Recognition of a Paenibacillus adhesin by a minibinder

A glycine, lacking any side chain, lay in one strand of the binding site on this Paenibacillus adhesin, and a phenylalanine ring from a 64-residue minibinder rested against it. All structures and binding outcomes described here were predicted by computation, and none came from an assay.

Target sequence: MVITDGAKAYIVEMMREAGVHTLRFAMVSGGCCGPSYQLGLADPDENDVVQEINAIRVAVDPEIVATVKSITLDVEQYDDGLGLVVSGGSSCC

Starting binder: PKYPYPRIVVDTGRPVEREERREYRDENGNLIIEITAYDKDGNKLYSVHYDENGRFLFIIIFPQ

In silico complex, binder last:
Amino acid sequence: MVITDGAKAYIVEMMREAGVHTLRFAMVSGGCCGPSYQLGLADPDENDVVQEINAIRVAVDPEIVATVKSITLDVEQYDDGLGLVVSGGSSCC
Amino acid sequence: PKYPYPRIVVDTGRPVEREERREYRDENGNLIIEITAYDKDGNKLYSVHYDENGRFLFIIIFPQ
């Protein structure tokens, strides 16, 4: 998984505001094209794989570790301000 | 509530055709604002969930 320096700064600000310093990726449901998953600010679950990427603590549900490996977190400028962009993960097509 | 801060975008490889805003209350009664992105076929691509103050809570990403 890739977290750009811009995405790191964005995430750190969100973590400060929320008071939570772990970015958690959790499986919601499985499907034919791969799992639905949730990305949010939450403490790790007991069975999560915890790692540090670009100084960000990342907790990953074991069920989606492979999916998360291909995720890129970046930032992009929009008309209404800077936005976090999530790309990669899974692809059926 | 003000449109989301921070802005979260998911690049699924499919263009977003439209977004739908709805509100619901969680199990504790907190107001949650949900923005769901759909493609041209009506499939959900992702949804972003904010609190009533516009702070990010989580996103759900749907495989295509």
């Amino acid at each position: 998984m890739v977290i750009t320096d811009g995405a790191k700064a964005y995430i750190v600000e969100m973590m400060r505001e929320a008071g939570v310093h772990t970015l958690r990726f959790a499986m919601v449901s499985g499907g034919c094209c791969g799992p639905s998953y949730q990305l949010g600010l939450a403490d790790p679950d007991e069975n999560d794989v915890v790692q540090e990427i670009n100084a960000i603590r990342v907790a990953v549900d074991p069920e989606i570790v492979a999916t998360v490996k291909s995720i890129t977190l970046d930032v992009e400028q929009y008309d209404d301000g800077l936005g976090l962009v999530v790309s990669g993960g899974s692809s059926c097509c | 509530p003000k449109y989301p801060y921070p802005r979260i975008v998911v690049d699924t490889g499919r263009p977003v055709e439209r977004e739908e805003r709805r509100e619901y209350r969680d199990e504790n009664g907190n107001l949650i604002i949900e923005i769901t992105a759909y493609d041209k076929d009506g499939n959900k691509l992702y949804s972003v969930h904010y609190d009533e103050n516009g702070r990010f809570l989580f996103i759900i990403i749907f495989p295509q």

The starting binder paired its backbone with two target strands. Its R7, V9 and D11 hydrogen-bonded to target L84 and V86, while its I59 and I61 bonded to target L39 and Y37. Binder F56 lay against the glycine, G40, and against M14 of a target helix, and binder R7 formed a salt bridge with target D80.

Mutant 1. With N28→H swapped in, the binder was predicted to bind much like the starting design. Neither asparagine nor histidine at this loop position made lasting contact with the target. The starting design remained the running best.

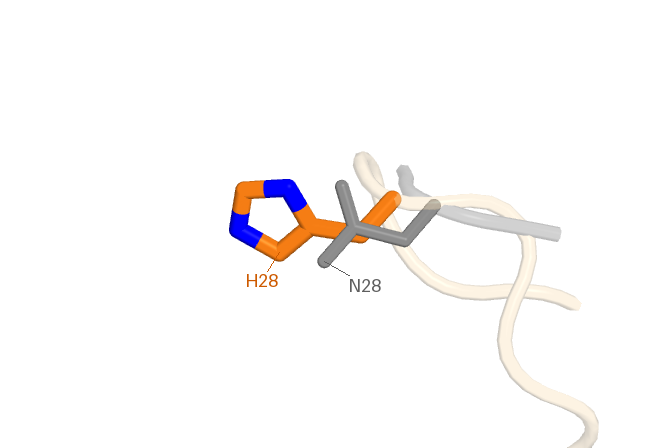
Binder N28→H, with the old side chain gray and the new one orange; target residues, blue in close-ups, are too distant to appear here. Dashes in these pictures mark polar contacts in a single prediction; a bond that most other predictions lack is treated as absent in the text.

Mutant 2. The binder was changed by R7→Y/F56→W/F58→S/P63→H, and predicted binding stayed about the same. In the binder's loops, Y7 gave up the salt bridge to target D80, W56 extended to target L39 and L41, and H63 hydrogen-bonded to the backbone of target G34 and P35. On its fifth strand, S58 added a hydrogen bond to target Q38. Gains and losses may have cancelled, and the set was not kept.

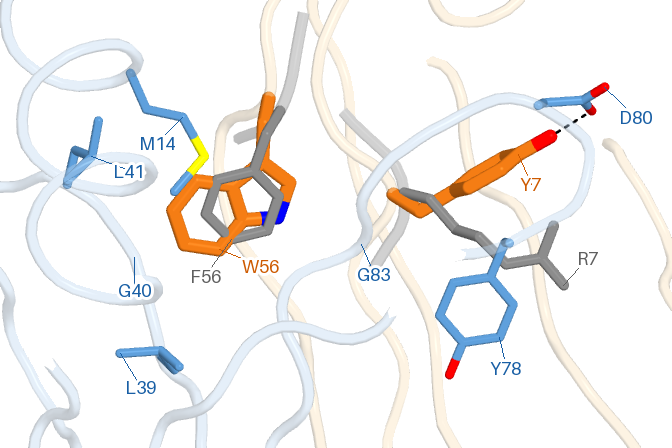
Binder R7→Y and F56→W, with target M14, L39, G40, L41, Y78 and D80.

Mutant 3. Next came I59→V. Relative to the running best, predicted affinity was raised. Like isoleucine, valine on the binder's fifth strand paired with the backbone of target L39 and packed against that residue, so the contacts did not explain the gain. A smaller side chain that retained the strand-favoring β-branch may have fitted more easily. This mutant became the running best.

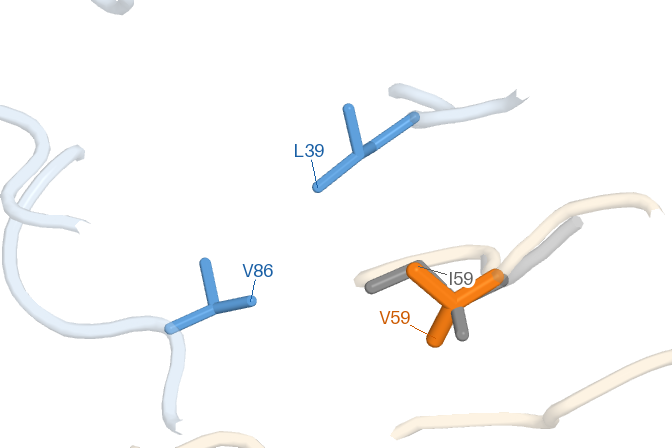
Binder I59→V, with target L39 and V86.

Mutant 4. For the H49→N mutant, binding was expected to be on par with that of the running best. This position on the binder's fourth strand engaged the target with neither side chain, and histidine was retained.

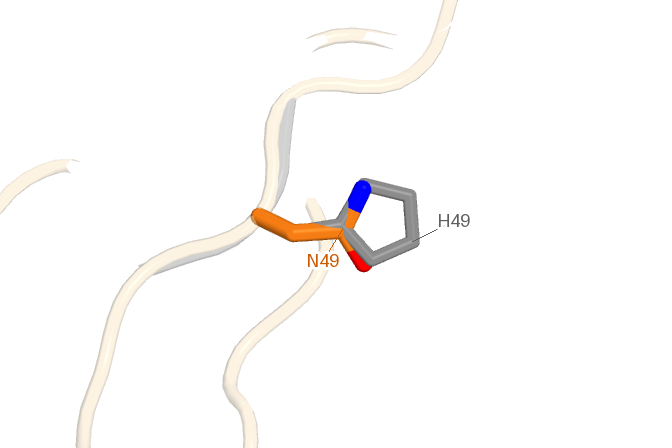
Binder H49→N, with no target residue near enough to draw.

Mutant 5. Against the adhesin, R7→M/I8→V/V9→F/F56→Y was computed to be unfavorable. Uncharged binder M7 kept its backbone hydrogen bonds but could not form the salt bridge to target D80. On the binder's first strand, V8 and F9 still met target L84 and Y78, respectively. Binder Y56 exchanged packing against target L41 for a hydrogen bond to the backbone of target L39. Either loss could have contributed, and the set was dropped.

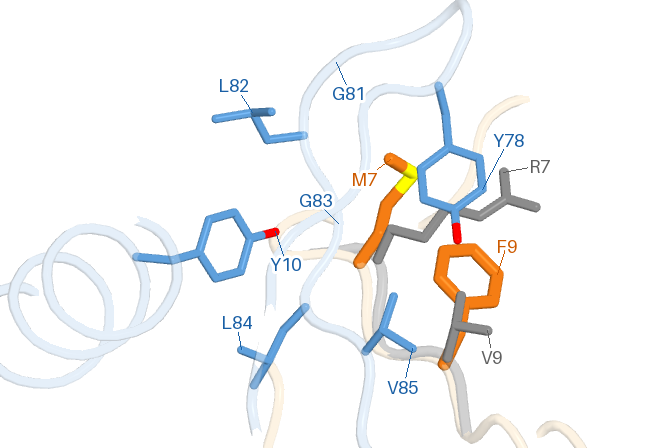
Binder R7→M and V9→F, with target Y10, Y78, L84 and V85.

Mutant 6. V9→I/D11→R/F56→L/V59→I was unfavorable for predicted binding. Binder R11, in a loop, gained a salt bridge to target E76 and a hydrogen bond to target Y78, while binder I9 behaved like valine. However, binder L56 reached only target M14, leaving G40 and L41, and the backbone bond from binder L57 to target L41 disappeared. These losses, with the return of isoleucine at 59, probably outweighed the new polar contacts.

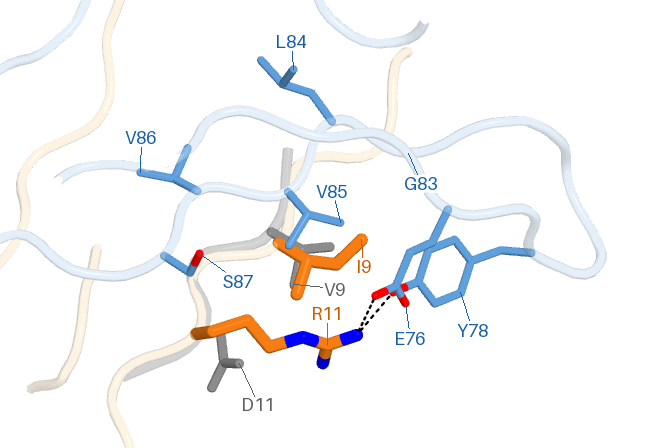
Binder D11→R and V9→I, with target E76, Y78, V85, V86 and S87.

Mutant 7. With I8→F/V9→L/L57→W/V59→D swapped in, the modelled binder ended up far weaker. Binder D59 lost both packing and backbone pairing with target L39. The backbone bonds to target L39 and L41 moved from binder positions 59 and 57 to 58 and 56, a slip of one residue. A charge is costly to bury against leucine, which may have driven the shift. On the first strand, binder F8 still touched target L84, while binder L9 left target Y78 for V85.

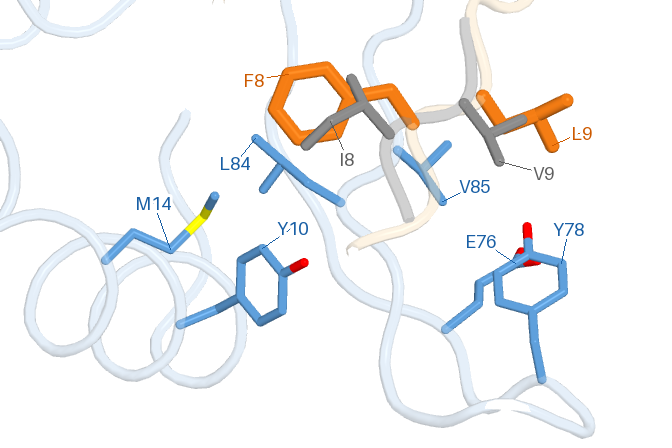
Binder V9→L and I8→F, with target Y10, M14, Y78, L84 and V85.

Mutant 8. The binder received P1→E/F56→V/V59→M/I61→T, and the predicted outcome was a decline. Binder V56 only grazed target M14, and the bond from binder L57 to target L41 was again lost, suggesting that valine was too small to replace the ring. Binder M59 kept its contacts with target L39, binder T61 added hydrogen bonds to target S36 and Y37, and binder E1 stayed clear of the interface.

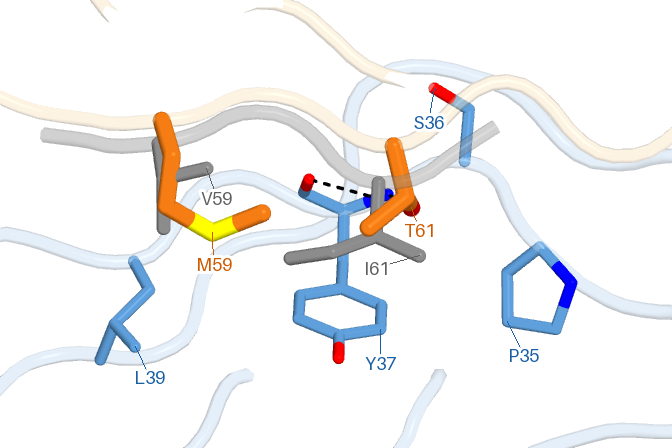
Binder I61→T and V59→M, with target P35, S36, Y37 and L39.

Mutant 9. The next set was E27→K/Y38→F/V48→P/G54→A. Relative to the running best, computed affinity was raised. Binder positions 27 and 54 lay in loops, and 38 and 48 on the third and fourth strands. None held a contact with the target before or after, so an effect on the binder's own fold was possible, though no single substitution could be credited. All four were carried forward.

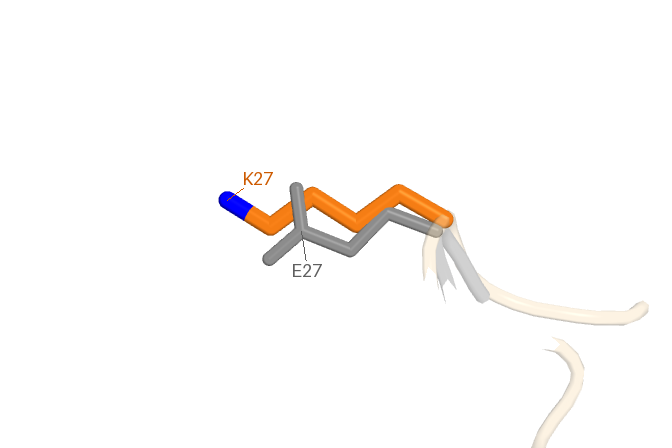
Binder E27→K, with no target residue within drawing distance.

Mutant 10. For R7→L/V10→Y/V59→S/I60→W, binding was expected to be weaker than that of the running best. Binder L7 lost the salt bridge to target D80, and the small, polar S59 kept its backbone pairing with target L39 but no longer packed against it. Binder Y10 gained a hydrogen bond to the backbone of target G88, and binder W60 spread over target V28, P35 and Q38, apparently without making up the difference.

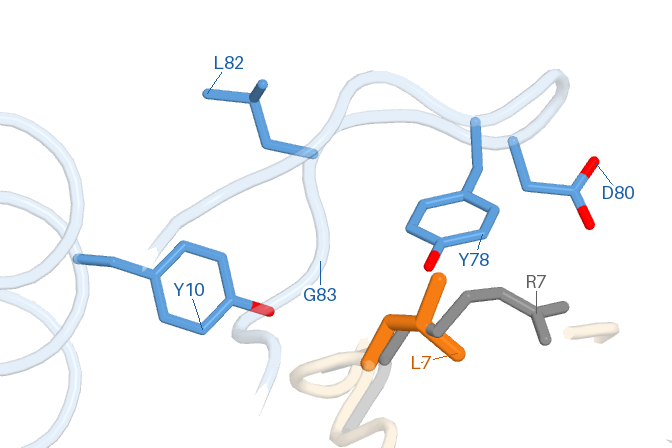
Binder R7→L, with target Y10, Y78, D80 and G83.

Mutant 11. N28→H, now made in the newer running best, had no appreciable predicted effect on binding. The loop residue again stayed off the interface. Elsewhere, binder R55 gained a hydrogen bond to the backbone of target E17, but the substitution was not kept.

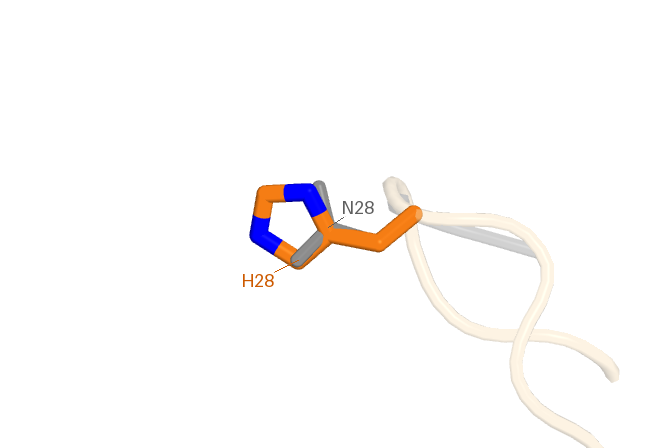
Binder N28→H, with no target residue close enough to show.

Mutant 12. V9→I/V10→W/I61→D/Q64→W was modelled as unfavorable for binding. Binder W10 reached target F25, Y37 and L39 as well as V86, and the terminal W64 met target C92. Binder I9 left target Y78 for V85, while binder D61 added hydrogen bonds to target S36, Y37 and S90. The richer contacts did not explain the decline, though crowding by tryptophan or partial burial of the aspartate could have contributed.

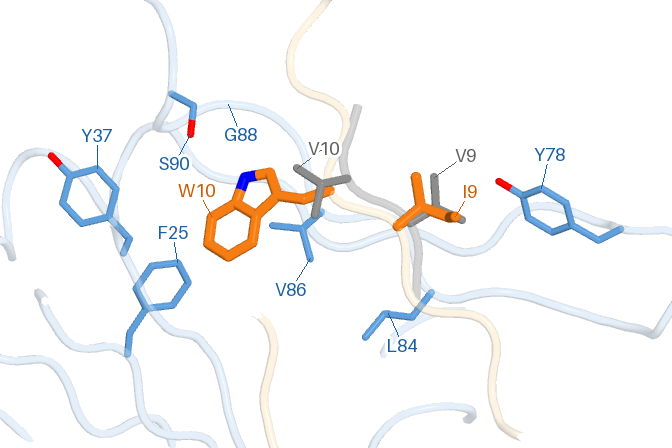
Binder V9→I and V10→W, with target F25, Y37, Y78, L84 and V86.

Mutant 13. With K44→R swapped in, the binder was predicted to bind much like the running best. One positive side chain replaced another in a binder loop that had no persistent contact with the target, and lysine was retained.

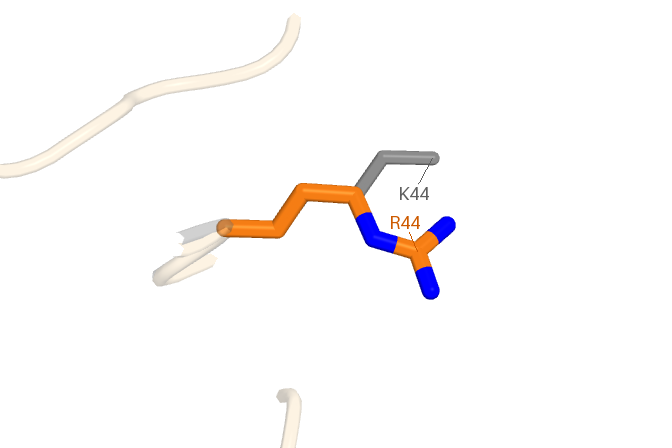
Binder K44→R, with the target too distant to draw.

Mutant 14. The binder was altered by P1→S/N28→H/I32→V/N53→H, and the computed outcome was an improvement. Binder position 32 lay on the third strand and the others in loops, all without stable target contacts. Nearby in sequence to H53, binder R55 began to pack against target E17, so the benefit may have been indirect. N28→H alone had been neutral, which pointed to the other substitutions or to the combination. All four entered the running best.

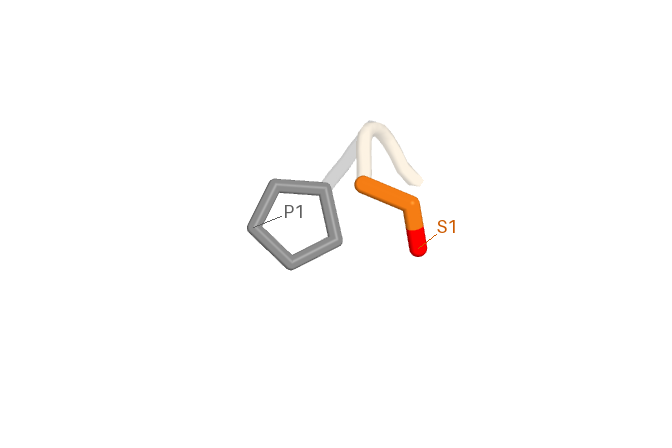
Binder P1→S, with no target residue in range.

Mutant 15. Next came I8→V/F56→Q/L57→R/I60→V. Relative to the running best, predicted affinity was greatly lowered. Polar binder Q56 lost all packing against target M14, G40 and L41, and binder R57 no longer paired with the backbone of L41. Binder V8 shifted from target L84 to L39, and binder V60 met target V28. Release of positions 56 and 57 was a plausible cause, though it was not isolated.

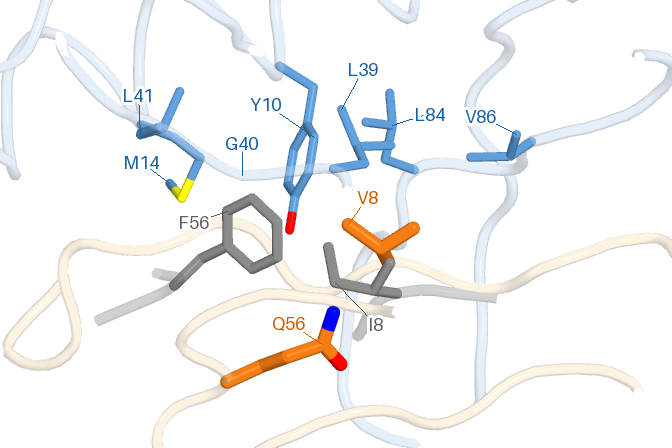
Binder I8→V and F56→Q, with target M14, L39, G40, L41 and L84.

Mutant 16. For D11→R/F38→Y/F56→L/V59→I, binding was expected to be far weaker than that of the running best. As in mutant 6, binder R11 bridged to target E76, binder L56 held only target M14, and binder L57 lost its bond to target L41. This time binder I59 also failed to pack against target L39, and binder R7 and R55 let go of target Y10 and E17, respectively. Binder Y38 remained outside the interface.

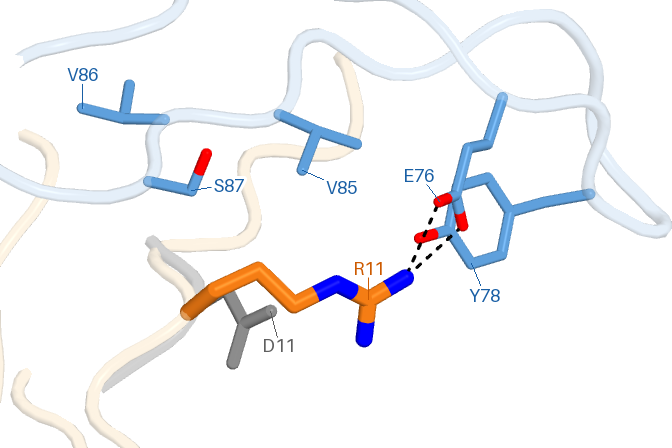
Binder D11→R, with target E76, Y78, V85, V86 and S87.

Mutant 17. Against the adhesin, D11→N/R55→L/F58→K/F62→S was predicted to be unfavorable. Binder F58 had rested on target Q38, which the flexible, charged K58 only brushed, and this lost packing may have mattered. Binder N11 added a hydrogen bond to target S87. In the binder's loops, L55 still met target E17, and position 62 remained marginal to the interface.

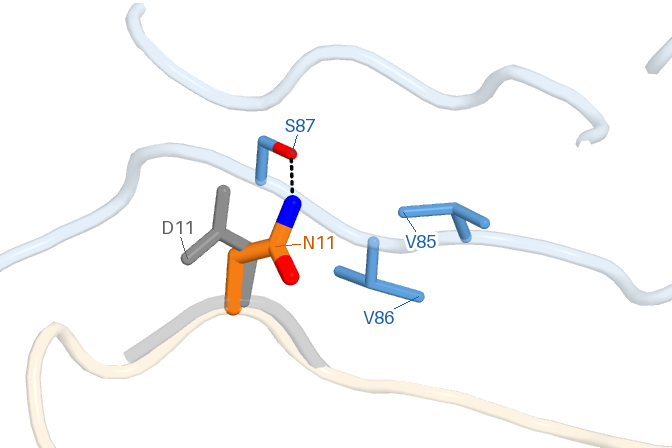
Binder D11→N, with target V85, V86 and S87.

Mutant 18. I8→V/K27→E/P48→V/V59→I was strongly unfavorable for modelled binding. Binder V8 and I59 kept their contacts with target L84 and L39, while binder V9 moved from target Y78 to V85 and binder D11 stopped packing against target S87. These modest shifts hardly accounted for so large a decline. The set did, however, undo mutant 3 and, away from the interface, half of mutant 9.

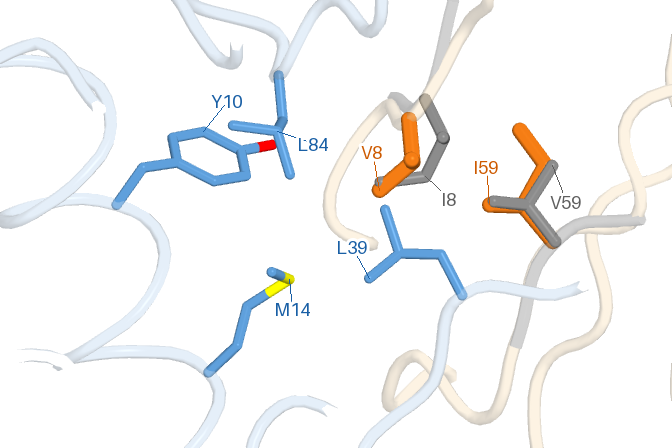
Binder V59→I and I8→V, with target Y10, M14, L39 and L84.

The best design overall was mutant 14, predicted to bind far better than the start. It carried P1→S/E27→K/N28→H/I32→V/Y38→F/V48→P/N53→H/G54→A/I59→V, of which only the last directly engaged the target.

Final binder: SKYPYPRIVVDTGRPVEREERREYRDKHGNLVIEITAFDKDGNKLYSPHYDEHARFLFVIIFPQ

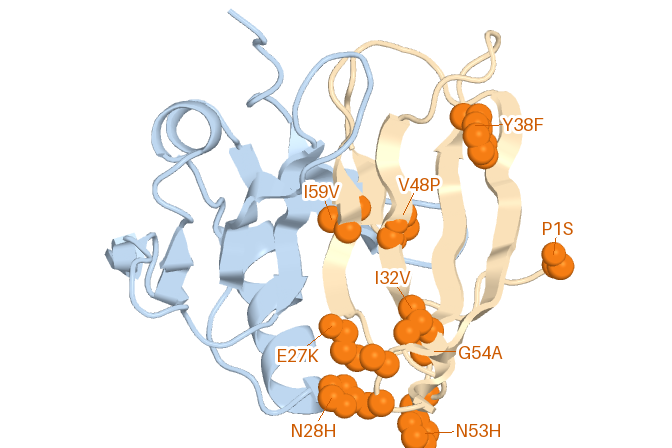
The final complex, with the target pale blue, the binder pale orange and the side chains that differ from the start as orange spheres.

The predictions favored a binder that paired with both target strands, through positions 7, 9 and 11 along target L84 and V86, and positions 57, 59 and 61 along target L41, L39 and Y37. The clearest side-chain preference was for valine over isoleucine at binder position 59. Combined substitutions suggested, less firmly, an aromatic ring at 56 to cover target M14, G40 and L41, arginine at 7 for target D80, phenylalanine at 58 for target Q38, and branched aliphatic residues at 8 to 10 and 61.

The predictions disfavored sets that removed the ring at binder position 56, made 59 or 61 polar, or put bulky aromatics on the first strand, and extra hydrogen bonds or salt bridges did not rescue them. They rewarded preserving this interface while varying the residues behind it.